Substitutions in a minibinder against a Sphingomonas RES domain-containing protein

This site on the RES domain-containing protein from Sphingomonas mixes aromatic and aliphatic side chains with charged groups and a glycine-rich loop. A binder has to cover the nonpolar surface while compensating the polar groups it shields from water.

Target sequence: MRLWRISDWLTLDGVGGLTVGGRWHHAGRPIVYAADSSALALLEVLVHQHRAVRPAPYQLLEVEAPDDLAITDWPAGQDQHDAPFTADWGDAFLRAATTPLARVPSVIAPASWNYLLNPLHPDAARVRIVQAARWPWDARLFGRG

Starting binder, 71 residues: MELNDKAMEALIKRGKIPDKESIYKSLKRLKKVNPEAAEIVEEILSNPNPTPEELDEVISYFKTSGGEVAF

Here is the predicted structure of the unmutated complex.
């Protein structure tokens, strides 16, 4: 399957997760976030973008994850907006290391999915960047005052 | 460039960052990919009393350019 990530780094080692947490992990473990579409990847970055600095062109990574890789699904009926619980769940996924991937809901775009890659899982080596390209931000995304 | 300890403690608390070493690691990564943003972060964290908005700006740069967390 194809996954999409915006990153200035041409690796899937997830070392940013060691120092900064997210919705699905506490800081301290490597993790990679990827979206099920390039549009979702763009939205996920935009919600964190500070408007004080005009951003440089973003680097869009096209990622291949073989379809036979095992995936842990976020349980139906759990509250994806409960940030302490979502981060605890993602940490448990990383710690258990039973699958290389987890599928989690986007809290920004309904019916859309993000994937968590555990870089320390043995099968993570089968997930790879197949293309990378820099793209200009559309100026309309930064508003008109 | 000496970062202010009080500012770093405020960032740790607001951003749930593990420690001051993690701030320096994130800043080092940010310098490699966005030196202009890194200068802004250094200026903010050299002030002992950064505003909540300034701390959120630092967290944003760490997540989008230095930290590589999509979320």
């Amino acid at each position: 399957m194809r996954l999409w990530r915006i990153s200035d780094w041409l690796t899937l080692d997830g070392v940013g997760g060691l120092t900064v947490g997210g919705r699905w992990h506490h800081a301290g473990r490597p993790i990679v976030y990827a979206a099920d579409s390039s549009a979702l990847a763009l939205l996920e970055v935009l919600v964190h973008q500070h408007r004080a600095v005009r951003p440089a062109p973003y680097q869009l990574l096209e990622v291949e994850a073989p379809d036979d890789l095992a995936i842990t699904d976020w349980p139906a009926g759990q509250d994806q907006h409960d940030a302490p619980f979502t981060a605890d769940w993602g940490d448990a996924f990383l710690r258990a290391a039973t699958t290389p991937l987890a599928r989690v809901p986007s809290v920004i775009a309904p019916a859309s999915w993000n994937y968590l890659l555990n870089p320390l899982h043995p099968d993570a080596a089968r997930v790879r960047i197949v293309q990378a390209a820099r793209w200009p931000w559309d100026a309309r995304l930064f508003g008109r005052g | 460039m000496e970062l202010n300890d009080k500012a770093m403690e405020a960032l740790i608390k607001r951003g749930k960052i593990p420690d001051k070493e993690s701030i320096y690691k994130s800043l080092k990564r940010l310098k490699k990919v966005n030196p202009e943003a890194a200068e802004i972060v250094e200026e903010i964290l050299s002030n002992p009393n950064p505003t909540p908005e300034e701390l959120d700006e630092v967290i944003s740069y760490f997540k989008t350019s230095g930290g590589e967390v999509a979320f």

All structures here are predicted, and every change in binding is a computational model's assessment rather than a measurement. Each variant is made from, and compared with, the baseline, meaning the best design so far.

F71E changes the binder's C-terminal residue, whose ring lies against target Tyr33 and Glu44. The predicted consequence for complex formation is a gain, and this becomes the baseline. The binder shifts, and Glu71 forms a salt bridge with target Arg23 and hydrogen bonds to His48 and, through its backbone, Glu44 and Val107. A carboxylate seems to suit this polar cluster, though new bonds from binder Ser65 and Glu68 may contribute.

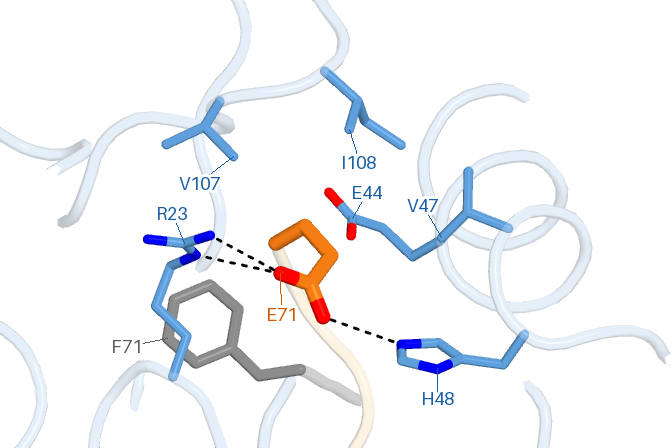
F71E with target Arg23, His48 and Val107, the old binder overlaid on the new pose (old side chain gray, new orange, target residues blue). These views use one predicted model apiece and draw its polar contacts as dashes; the discussion ignores those that don't recur across predictions.

T64I replaces a threonine in the binder's fourth helix that rests on target His48. It leaves the modelled hold on the target about as it was, and Thr64 stays. Isoleucine meets the same histidine, suggesting that either β-branched side chain serves.

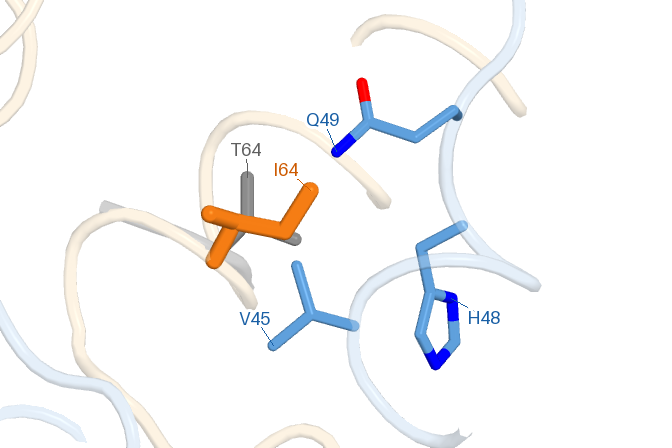
T64I beside target Val45, His48 and Gln49.

F62V, in the same helix, removes a ring that covers target Val20. The computed complex appears far less stable than the baseline. Valine hardly reaches Val20, so hydrophobic character is probably not enough without the reach of the ring.

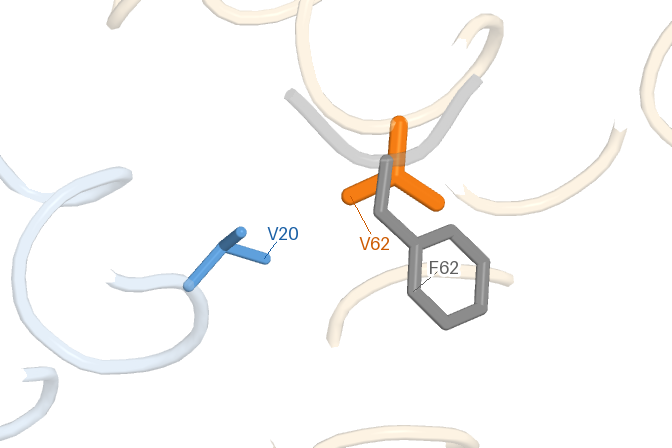
F62V beside target Val20.

A70P alters the binder's tail where alanine sits against target Tyr33 and Asn114. It shifts predicted binding unfavorably. Proline finds no lasting contact, and the binder moves, losing packing against target Trp9, His48 and His50. The constrained backbone may keep the tail from seating.

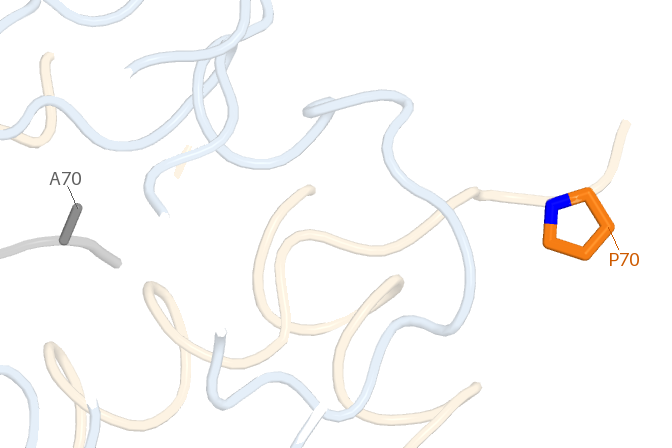
A70P, the old binder overlaid on the new pose, with no target residue near enough to draw.

V69W enlarges a tail residue that touches target Val45 and His48. The model finds essentially no difference in complex formation, so Val69 remains. Tryptophan spreads over target Arg5, Tyr33, Glu44 and their neighbors, while binder Glu68 loses its salt bridge to target Arg5. Gains and losses may cancel.

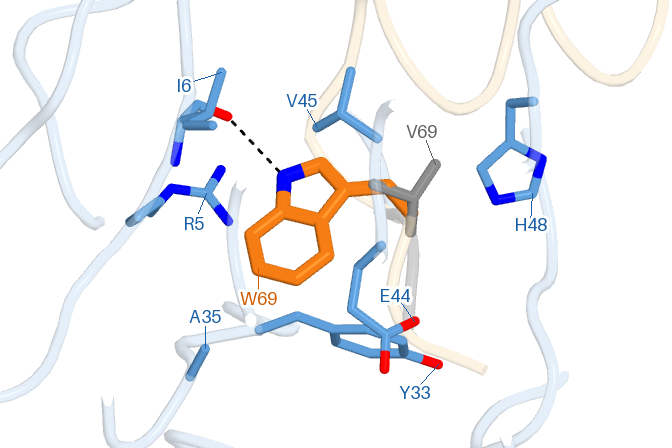
V69W among target Arg5, Tyr33, Glu44, Val45 and His48.

S60H replaces a fourth-helix serine that only grazes target His48 and His50. The predicted hold becomes far looser. The model cannot place this variant reliably, so crowding by the larger ring is only a guess.

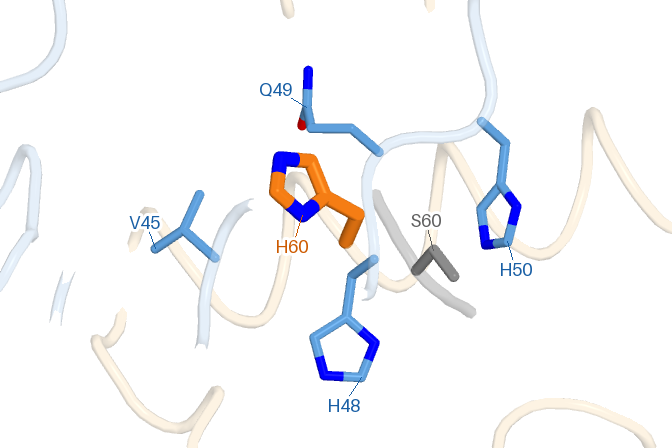
S60H near target His48, Gln49 and His50.

E68V removes a tail glutamate that pairs with target Arg5, bonds to the Tyr33 backbone and lies along His25, Ile31 and Val32. The modelled complex appears more stable, and the substitution is carried forward. Valine keeps only the packing against target His25, so contacts do not explain the gain. It may avoid the cost of partly burying a charge.

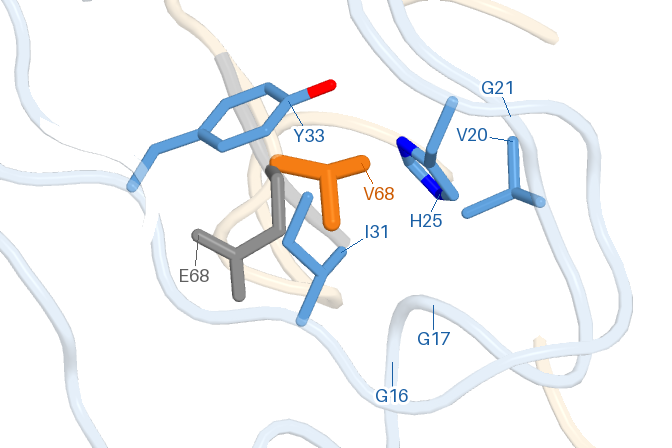
E68V near target His25, Ile31 and Tyr33.

S65F changes a fourth-helix serine whose backbone hydrogen bonds to target Trp9. Placed in the baseline, it shifts computed binding unfavorably. The bond disappears and the ring merely brushes target Asp8 and Trp9, apparently offering little in exchange.

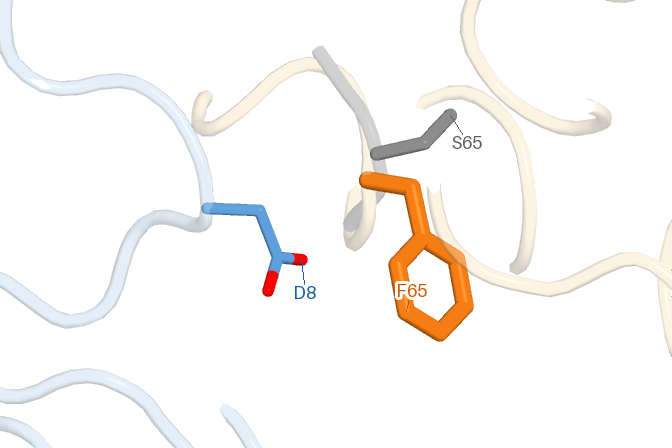
S65F beside target Asp8.

S65E puts an acid in place of the same serine, with its backbone bond to target Trp9. The predicted result is a gain in binding, and Glu65 joins the baseline. Its side chain now hydrogen bonds to Trp9, and binder Glu36 picks up target Val53. The indole NH plausibly favors an acceptor, which phenylalanine's side chain lacks.

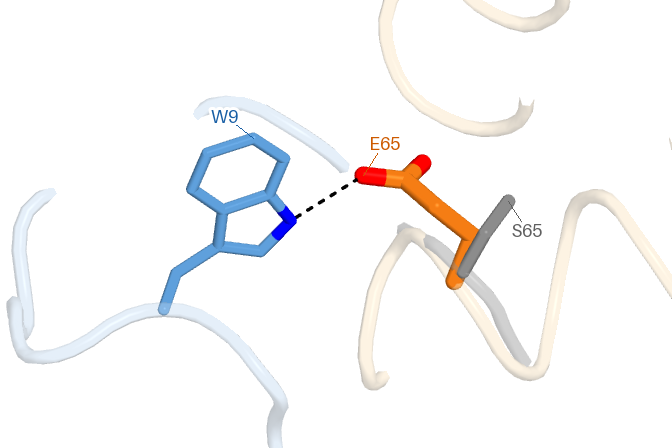
S65E beside target Trp9.

E36Y exchanges that third-helix glutamate, lying against target Val53, for an aromatic residue. The expected hold is about the same, and Glu36 stays. Tyrosine makes no persistent contact, which suggests that this position is peripheral.

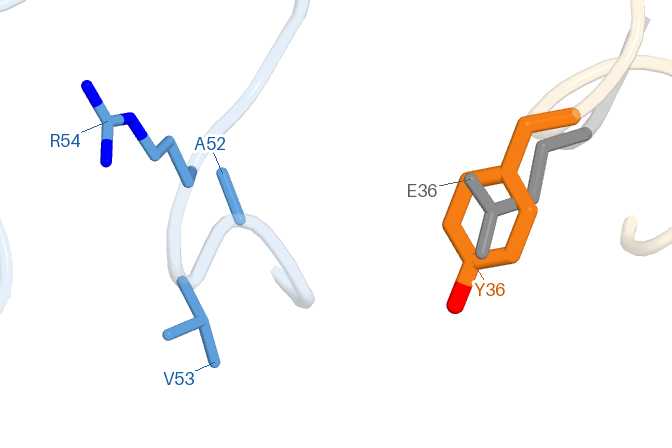
E36Y near target Ala52, Val53 and Arg54.

R29F replaces a second-helix arginine that leans on target Trp9 and hydrogen bonds to Thr19. The predicted complex appears less stable than the baseline. Phenylalanine still meets Trp9 but cannot make the bond to Thr19, the likely source of the loss.

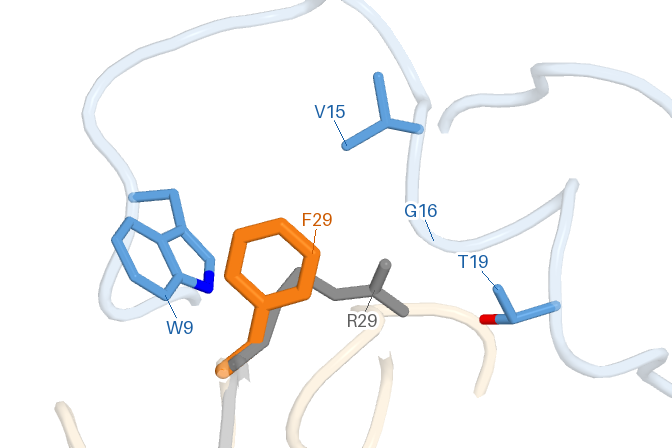
R29F with target Trp9 and Thr19.

E71F restores the starting residue in place of the glutamate bonded to target Arg23, Glu44, His48 and Val107. Modelled binding shifts sharply for the worse. The ring settles against target Tyr33, Ala34 and Glu44 with none of those bonds, supporting the inference that the polar network matters.

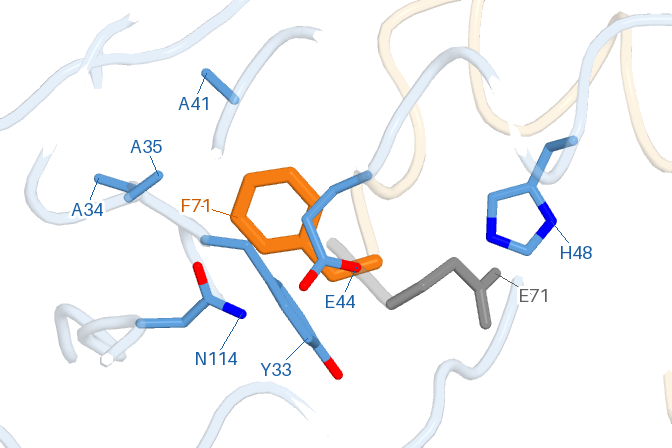
E71F with target Tyr33, Ala34, Glu44 and His48, the old binder overlaid on the new pose.

K63S shortens a fourth-helix lysine that touches target Val20, though not in every model. The computed consequence is a large loss of binding. No dependable arrangement emerges, so the cause is uncertain. Lysine may provide both aliphatic reach and helix stability.

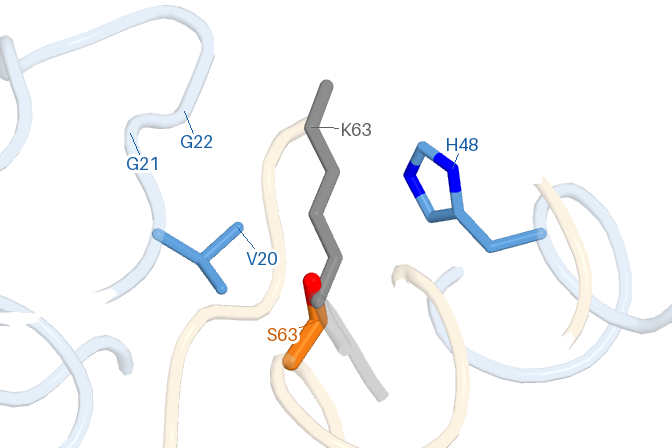
K63S near target Val20, Gly21, Gly22 and His48.

E57S trims a fourth-helix glutamate resting on target His50. It leaves the predicted hold much as it was and is not retained. Serine still touches His50 and hydrogen bonds to it, so the charge seems dispensable.

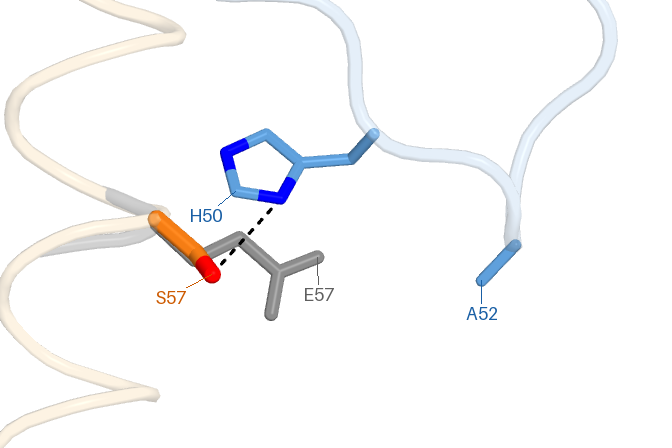
E57S beside target His50 and Ala52.

A70P is now made in the baseline carrying Glu65 and Val68, where alanine still meets target Tyr33 and Asn114. The modelled complex appears far less stable. Proline touches target Tyr33 and Glu44 but not Asn114. A loss in both backgrounds, despite different contacts, points to proline's rigidity or missing amide hydrogen.

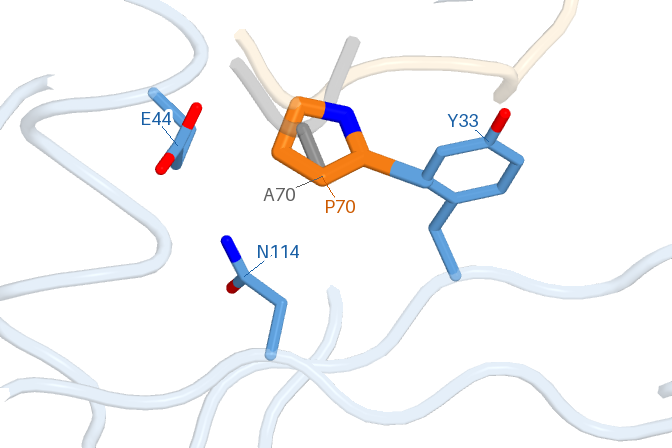
A70P with target Tyr33, Glu44 and Asn114.

G67V adds a side chain to a tail glycine whose backbone bonds to target Arg5. Predicted binding takes a large unfavorable shift. The bond survives and valine adds packing on target Arg5 and Ser7, so contacts do not account for it. The tail may need backbone angles that valine adopts poorly.

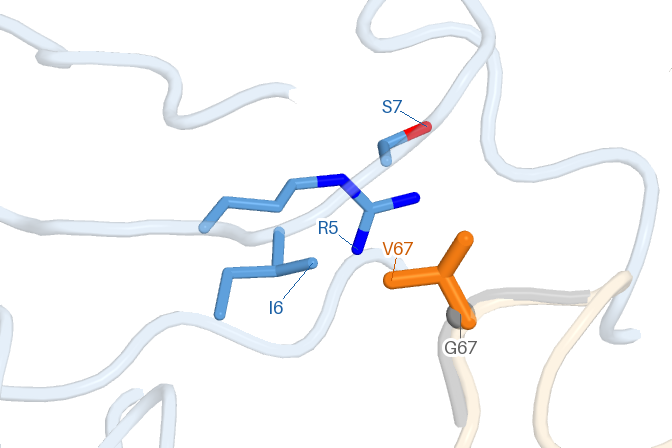
G67V beside target Arg5, Ile6 and Ser7.

K16M changes a binder loop lysine that scarcely reaches target Ala27. The computed effect on complex formation is a gain, and Met16 is kept. It lies over target Gly21 and Gly22 and bonds backbone to backbone with Gly21, while binder Ile17 gains target Val20. An uncharged, flexible chain probably settles more easily on this glycine loop.

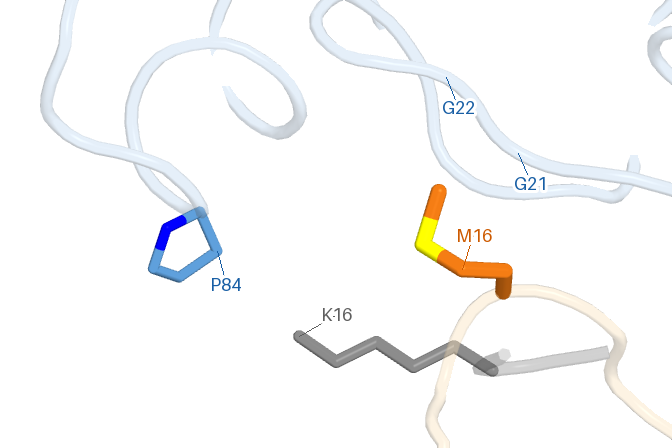
K16M with target Gly21, Gly22 and Pro84.

The best design overall carries K16M/S65E/E68V/F71E. Its interface is modelled with confidence, and it is predicted to bind far better than the start.

Final sequence: MELNDKAMEALIKRGMIPDKESIYKSLKRLKKVNPEAAEIVEEILSNPNPTPEELDEVISYFKTEGGVVAE

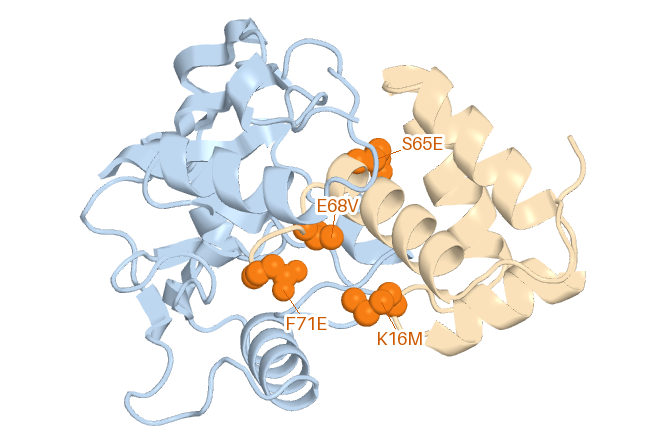
The final complex, target pale blue and binder pale orange, with side chains that differ from the start as orange spheres.

The predictions favor a binder anchored by its tail and fourth helix. In the tail, that means glutamate at 71 facing target Arg23 and His48, glycine at 67, valine rather than glutamate at 68, and alanine at 70. In the helix, they favor a small residue at 60, a large hydrophobe at 62 over target Val20, lysine at 63, and an acceptor at 65 for target Trp9. Elsewhere they prefer a hydrogen bond donor at binder position 29 for target Thr19, and methionine at 16 against the target's glycine loop.

Binder positions 36, 57, 64 and 69 tolerate the substitutions tried, with no predicted benefit even where contact grows. The models disfavor proline at 70, valine at 62 or 67, histidine at 60, serine at 63, and phenylalanine in place of the hydrogen-bonding residues at 29, 65 and 71.